Scientist: The target is the Spo0A C-terminal domain-containing sporulation protein from Oscillospiraceae: MSVIYDMLRYVGVGPQYRGYRYLSVAVELVIQHGGGDVQVTKAIYPAIAQRYNTTGDCVERDIRTAIRRAWESGGQETLSALAGHPLEQRPTNRQFICLLADQLRRAAQESPVGMLWVQLLTEE

The starting design is an 89-residue minibinder: NPILTYKFGVKSLLREMKEELEELKPKASDSDKAQIDILMDEIDSLLEMADEVATKTGDDSGIIAVIKESRPFKKKFRKFVRKVKKELQ

Structure prediction before any mutation:
Amino acid sequence: MSVIYDMLRYVGVGPQYRGYRYLSVAVELVIQHGGGDVQVTKAIYPAIAQRYNTTGDCVERDIRTAIRRAWESGGQETLSALAGHPLEQRPTNRQFICLLADQLRRAAQESPVGMLWVQLLTEE
Amino acid sequence: NPILTYKFGVKSLLREMKEELEELKPKASDSDKAQIDILMDEIDSLLEMADEVATKTGDDSGIIAVIKESRPFKKKFRKFVRKVKKELQ
Repeated sequence: MSVIYDMLRYVGVGPQYRGYRYLSVAVELVIQHGGGDVQVTKAIYPAIAQRYNTTGDCVERDIRTAIRRAWESGGQETLSALAGHPLEQRPTNRQFICLLADQLRRAAQESPVGMLWVQLLTEE
Repeated sequence: NPILTYKFGVKSLLREMKEELEELKPKASDSDKAQIDILMDEIDSLLEMADEVATKTGDDSGIIAVIKESRPFKKKFRKFVRKVKKELQ
């Protein structure tokens, strides 16, 4: 999941935030579900909280803080570049997680370049 | 932006391979250390190539070139690391 960490750093979410590792797991879980809806979001925070021995409320808050700090520090431009279109408002936790998951899912599944890319990343 | 995503994936892979070589180098023989340095220089060249890929949509040629060069390098890298790790056992 190193690619998720690089995307996070690009938008200004670095390892100094507790939300950094939570976001990587959250994006991974949404990819596994084929997308993020309300039901997936309801399951994500408790699952992360159990893994890191904390609470769902703490997970939610730490993710929100990381996104807010990144947004305030130039993340609007970098997240818009990653998305391929302007973002006019700071995304919610779900919007941010789904954006990254959708970028990875579409990259992996929707073109001949994506197939070469997945093959490169996954071959032993 | 798929090109930007592809770029992150390739660079992440290259950085992981470089980290593996950095961890391996202190344990390696003198001749293997020299080969590790050569491989790390090749990784740096591929990272520079990846950094120079334009991220505008509709032009895949740069990222395709990086992927196509990285693939045979990864095979060479994998063979060498397996050899060195076997020698250390």

Where do they meet?

Colleague: Mainly on a hydrophobic stretch of target helix carrying V113, L116, W117, L120 and L121, followed by the acidic E123 and E124. Binder helices 1 and 3 lie against it. Nothing here is measured in a lab; structures and outcomes alike are computed.

Scientist: What does Y6→M do, in binder helix 1?

Colleague: Predicted affinity increases greatly, making this the current lead. Methionine keeps tyrosine's contacts with target V113 and W117 but leaves G114. The binder's tip also engages target A81, L82 and A107, though binder T5 loses W117. A slimmer, flexible side chain may let the helix settle better.

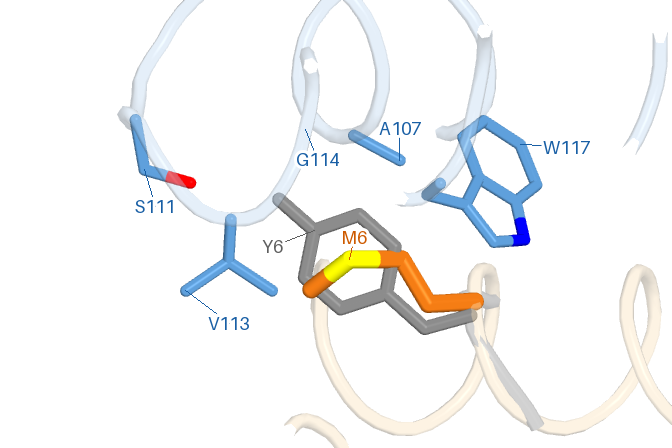
Y6→M near target V113, G114 and W117, with the old side chain gray, the new one orange and target residues blue. The close-ups each come from a single predicted structure, whose polar contacts are dashed; some don't hold up in repeat predictions, and the text doesn't count them.

Scientist: And S12→D, further along that helix?

Colleague: Predicted affinity decreases sharply, and no reliable pose emerges. Serine rests against target S2, so the replacement plausibly puts a negative charge too near target D6.

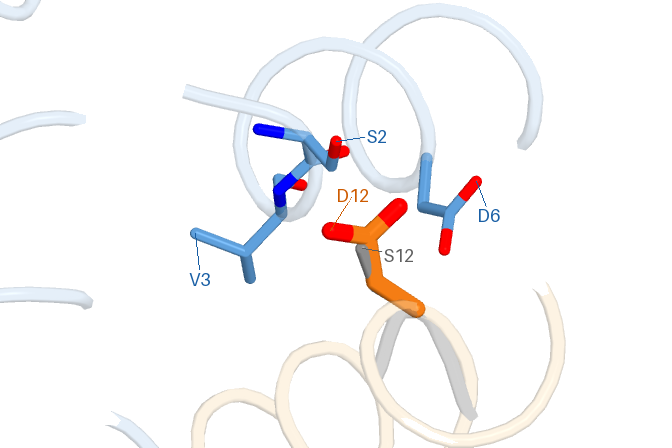
S12→D overlaid on the earlier pose, near target S2, V3 and D6.

Scientist: What about N1→F with L4→V?

Colleague: The pair brings a large decrease in predicted affinity, with no dependable pose. In the current lead, N1 hydrogen-bonds with target A81, L82 and Q103, while L4 lies against target Y10, A81 and L82. Either replacement could disturb that anchorage.

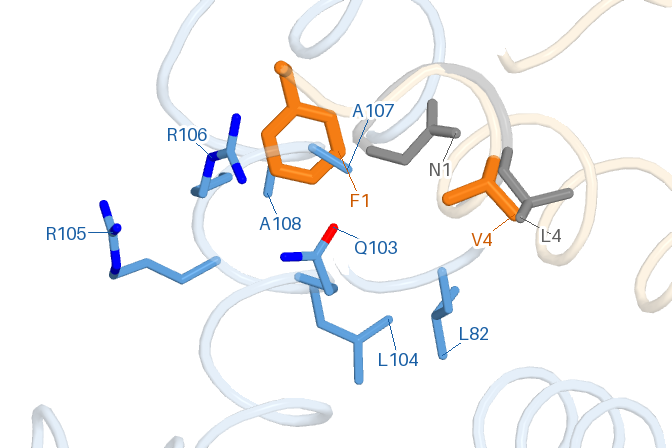
N1→F and L4→V overlaid on the earlier pose, near target L82, Q103 and A107.

Scientist: How does M6→F fare?

Colleague: Predicted affinity decreases steeply, and the binder's placement becomes uncertain. Methionine fits against target V113 and W117. Both phenylalanine and tyrosine do worse, suggesting that a rigid ring suits this spot poorly.

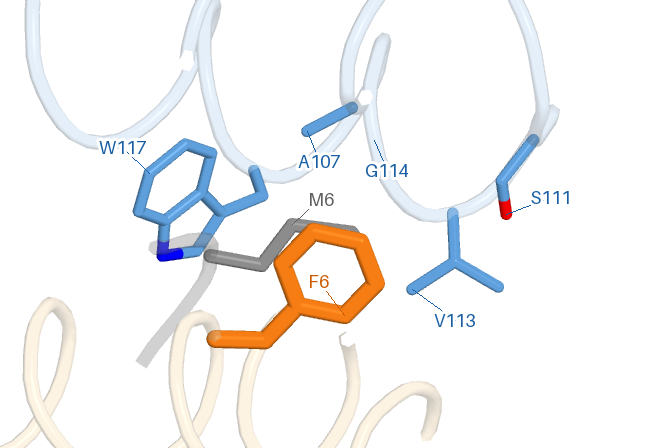
M6→F near target V113 and W117.

Scientist: Next is R15→A, in helix 1.

Colleague: Predicted affinity decreases. Arginine forms a salt bridge with target D6, which alanine cannot make. Binder S12 gains a hydrogen bond to D6, but binder F8 loses touch with it. The charge pair probably matters.

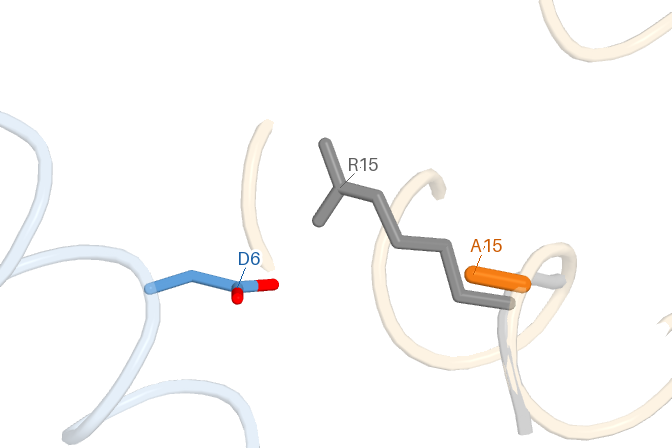
R15→A near target D6.

Scientist: What happens with F8→I?

Colleague: Predicted affinity increases, and this becomes the current lead. Isoleucine retains target D6 and Y10 and adds M7. Binder T5 regains target W117, and binder S12 hydrogen-bonds to D6. The compact, branched side chain seems to fit more snugly than the ring.

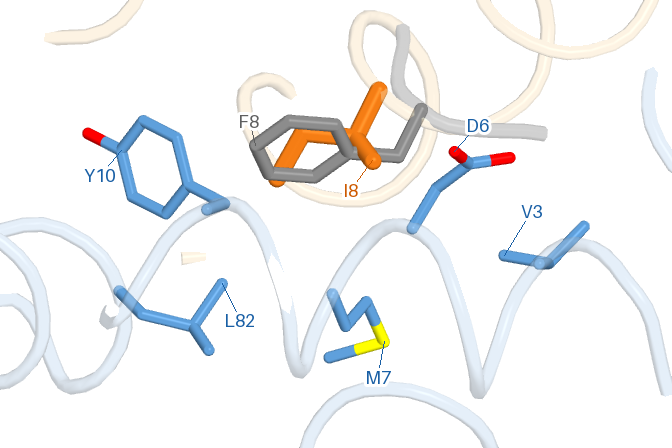
F8→I near target D6, M7 and Y10.

Scientist: And L13→F, also in helix 1?

Colleague: That decreases predicted affinity. Both residues touch target L120 and L121, but helix 3's contacts shift. Despite some gains, binder I67 loses L120 and binder R71 loses its salt bridge to target E123. The ring may crowd the space between the helices.

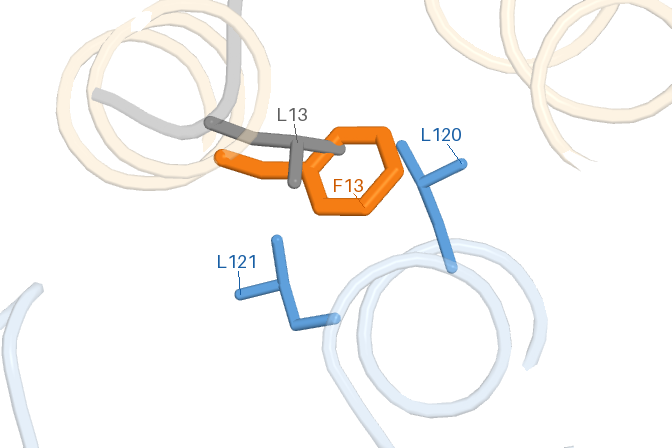
L13→F near target L120 and L121.

Scientist: What does L4→F give?

Colleague: A large decrease in predicted affinity. Phenylalanine still meets target Y10, A81 and L82, but binder N1 loses its hold on A81 and L82. The added bulk probably dislodges the binder's tip.

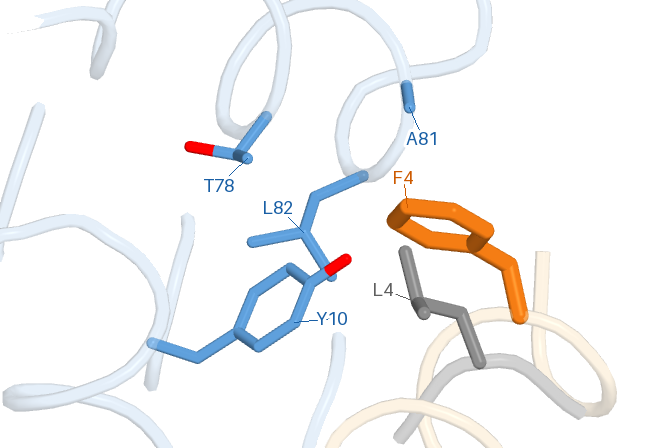
L4→F near target Y10, A81 and L82.

Scientist: How about M6→L?

Colleague: Predicted affinity decreases. Leucine keeps target V113 and W117 and picks up A107, which binder P2 loses. Contacts alone say little here, but methionine's unbranched chain may adapt better than a branch or a ring.

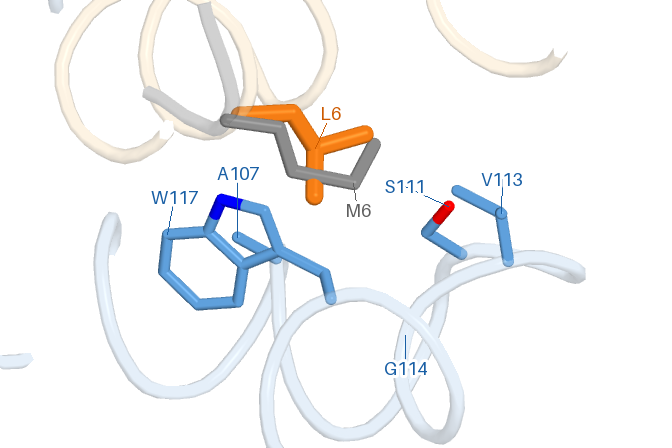
M6→L near target A107, V113 and W117.

Scientist: Now I8→K, together with R82→F in helix 3.

Colleague: Predicted affinity decreases heavily, leaving no trustworthy pose. Isoleucine sits against target D6, M7 and Y10, whereas arginine only grazes target E124. A charge beside M7 and Y10 is the likelier culprit, though this round cannot separate the replacements.

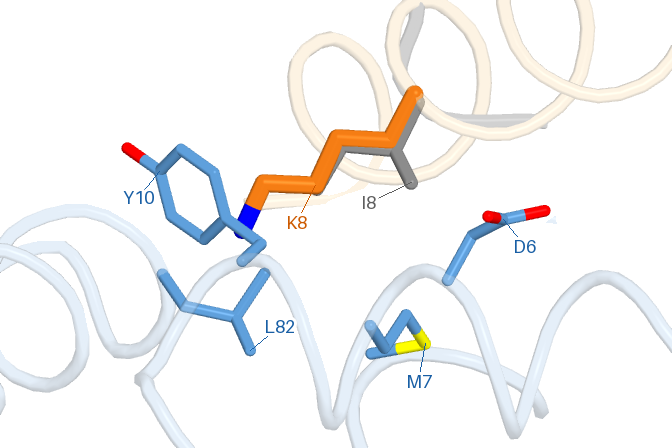
I8→K overlaid on the earlier pose, near target D6, M7 and Y10.

Scientist: And I8→M with I67→L, in helix 3?

Colleague: Together they decrease predicted affinity. Methionine trades target D6 for L82. Leucine keeps target L116 and W117 but loses L120, which binder V10 and K74 now lean on. Everything stays hydrophobic, so shape may be the issue at either position.

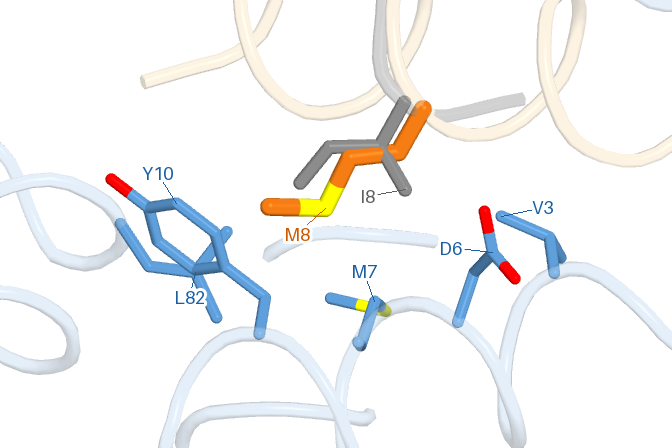
I8→M near target D6, M7, Y10 and L82.

Scientist: What about T5→V, early in helix 1?

Colleague: Predicted affinity holds about level, so the current lead stands. The similarly shaped valine keeps target M7, L104, A107 and W117 and adds Q103, while binder I8 loses M7. Threonine's hydroxyl appears dispensable.

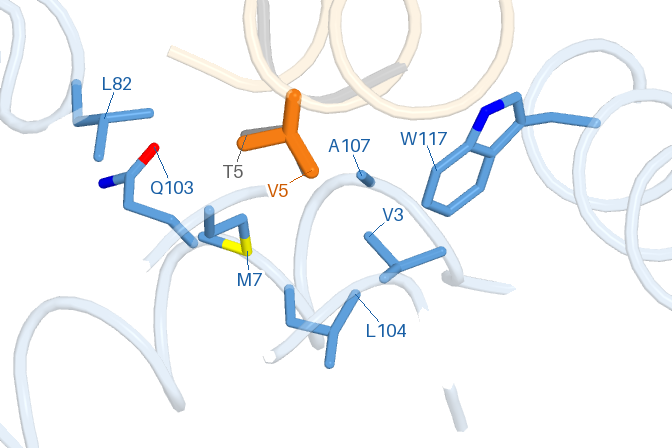
T5→V near target M7, L104, A107 and W117.

Scientist: And R82→M?

Colleague: Predicted affinity is essentially unchanged, and arginine stays. It only brushes target E124, and methionine makes no lasting contact, so there is apparently little to lose.

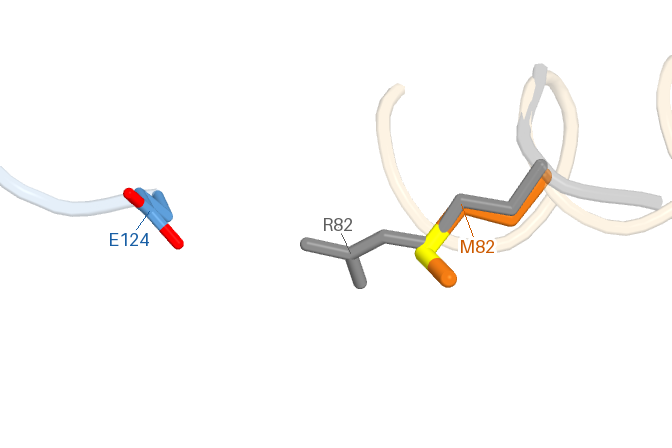
R82→M near target E124.

Scientist: How does S12→K turn out?

Colleague: There is a steep decrease in predicted affinity. Lysine touches target S2, V3 and D6, but exchanges serine's hydrogen bond to D6 for one to S2. Since both charges fare badly, this position seems to want something small and neutral.

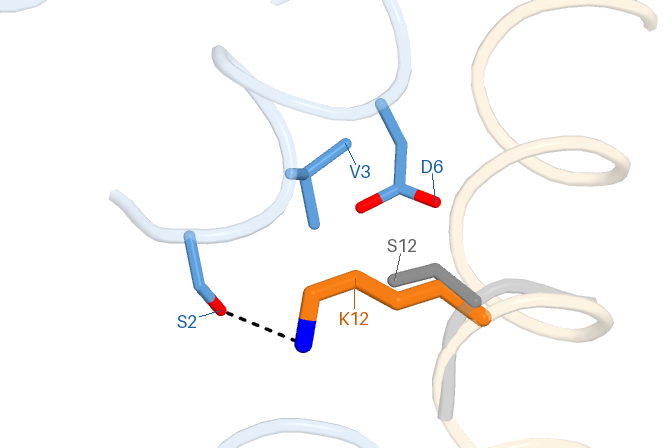
S12→K near target S2, V3 and D6.

Scientist: What of N1→K with K74→A, in helix 3?

Colleague: Predicted affinity decreases greatly. Position 1 loses its hydrogen bonds to target A81, L82 and Q103 and merely skims E110. Alanine gives up lysine's bonds to the backbone of target L120 and E123, and binder R71's salt bridge disappears too. Both ends of the interface suffer, so neither replacement can be singled out.

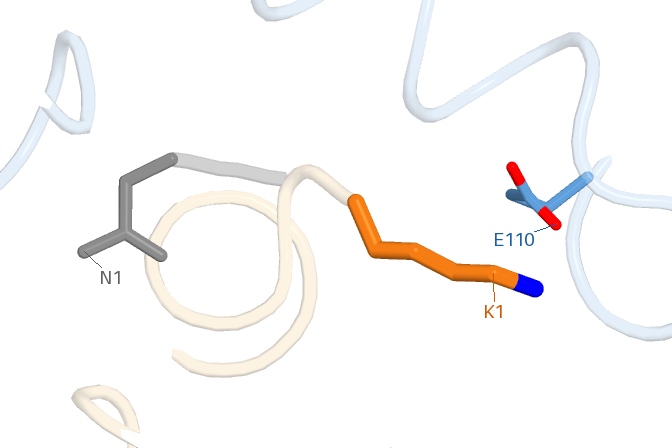
N1→K near target E110, with the old binder overlaid on the new pose.

Scientist: And L13→V with K75→R, in helix 3?

Colleague: Predicted affinity increases, and both carry forward into the current lead. Valine keeps target L120 and L121, while arginine forms a salt bridge with target E123 that lysine lacks. Binder V10 gains target L120 as binder I67 loses it, and binder K68 reaches target L116. The smaller side chain, the new bridge or both could be responsible.

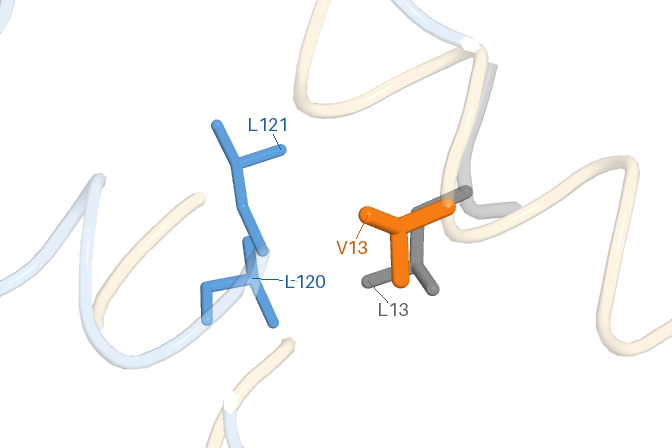
L13→V near target L120 and L121.

Scientist: What does P2→L do, at the start of helix 1?

Colleague: It leaves predicted affinity about the same, so proline remains. Leucine keeps target R106 and adds A107, and binder T5 gains a hydrogen bond to target Q103. Extra contacts evidently need not bring a benefit.

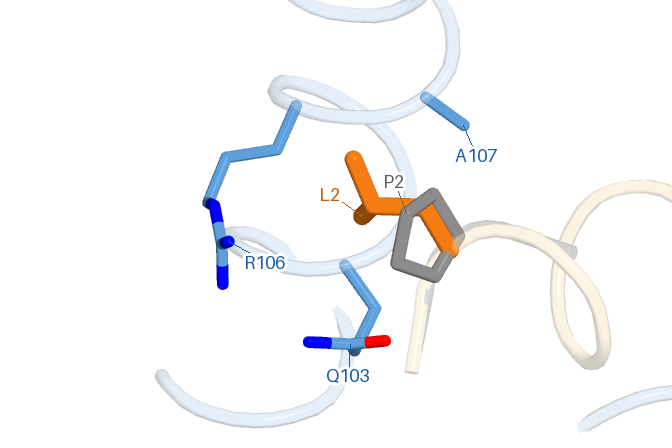
P2→L near target Q103, R106 and A107.

Scientist: How about V13→F with R71→L, in helix 3?

Colleague: Predicted affinity decreases. Phenylalanine still touches target L120 and L121. Leucine keeps arginine's packing on target L116, Q119 and L120, but not its hydrogen bond to Q119 or bridge to E123. Binder R75's bridge goes as well. Phenylalanine alone is unfavorable at 13 in an earlier round, so leucine's share is unclear.

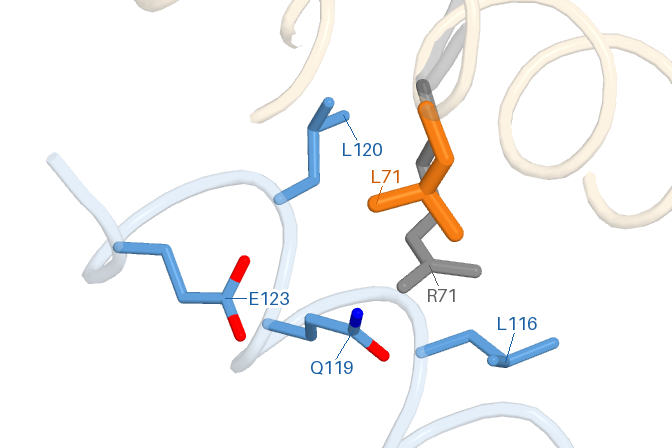
R71→L near target L116, Q119, L120 and E123.

Scientist: And I64→F with R71→T, both in helix 3?

Colleague: Predicted affinity barely moves, and the current lead is kept. Phenylalanine spreads from target V113 onto P112 and L116, which binder K68 leaves. Threonine loses arginine's polar bonds and hardly reaches the target. A gain may offset a loss, or neither may matter much.

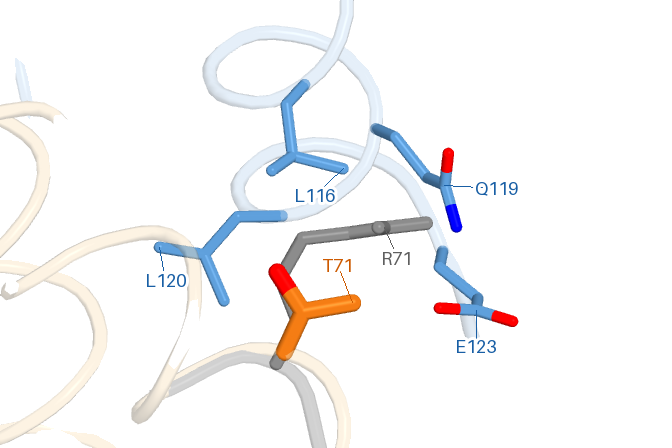
R71→T near target L116, Q119, L120 and E123.

Scientist: Which design comes out best overall?

Colleague: The one carrying Y6→M, F8→I, L13→V and K75→R, with a confidently modelled interface and predicted affinity far above the start: NPILTMKIGVKSVLREMKEELEELKPKASDSDKAQIDILMDEIDSLLEMADEVATKTGDDSGIIAVIKESRPFKRKFRKFVRKVKKELQ

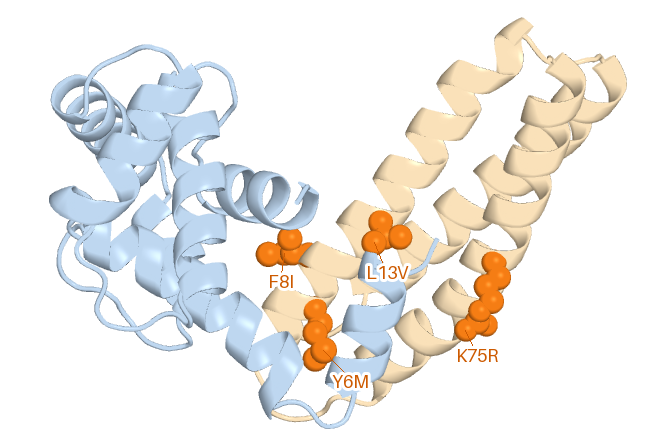
The final complex, with the target pale blue, the binder pale orange and side chains that differ from the start as orange spheres.

Scientist: So what does this target want from a binder?

Colleague: The predictions favor well-fitting, non-aromatic hydrophobic side chains along helix 1: L4 against target Y10, A81 and L82, flexible M6 against V113 and W117, I8 against M7 and Y10, and valine or leucine at 13 against L120 and L121. In helix 3, binder I67 covers target L116 and W117.

Around that core, they favor a small, neutral S12 and a positive R15 beside target D6. The best design also has N1 hydrogen-bonding near target L82, and K74 and R75 engaging target E123, though those three are only tested in paired replacements. Binder positions 2, 5 and 82 tolerate the replacements tried, and R71 may be dispensable alongside F64. The things to avoid are aromatic rings at binder positions 4, 6, 8 and 13, either charge at 12, and probably a charge at 8.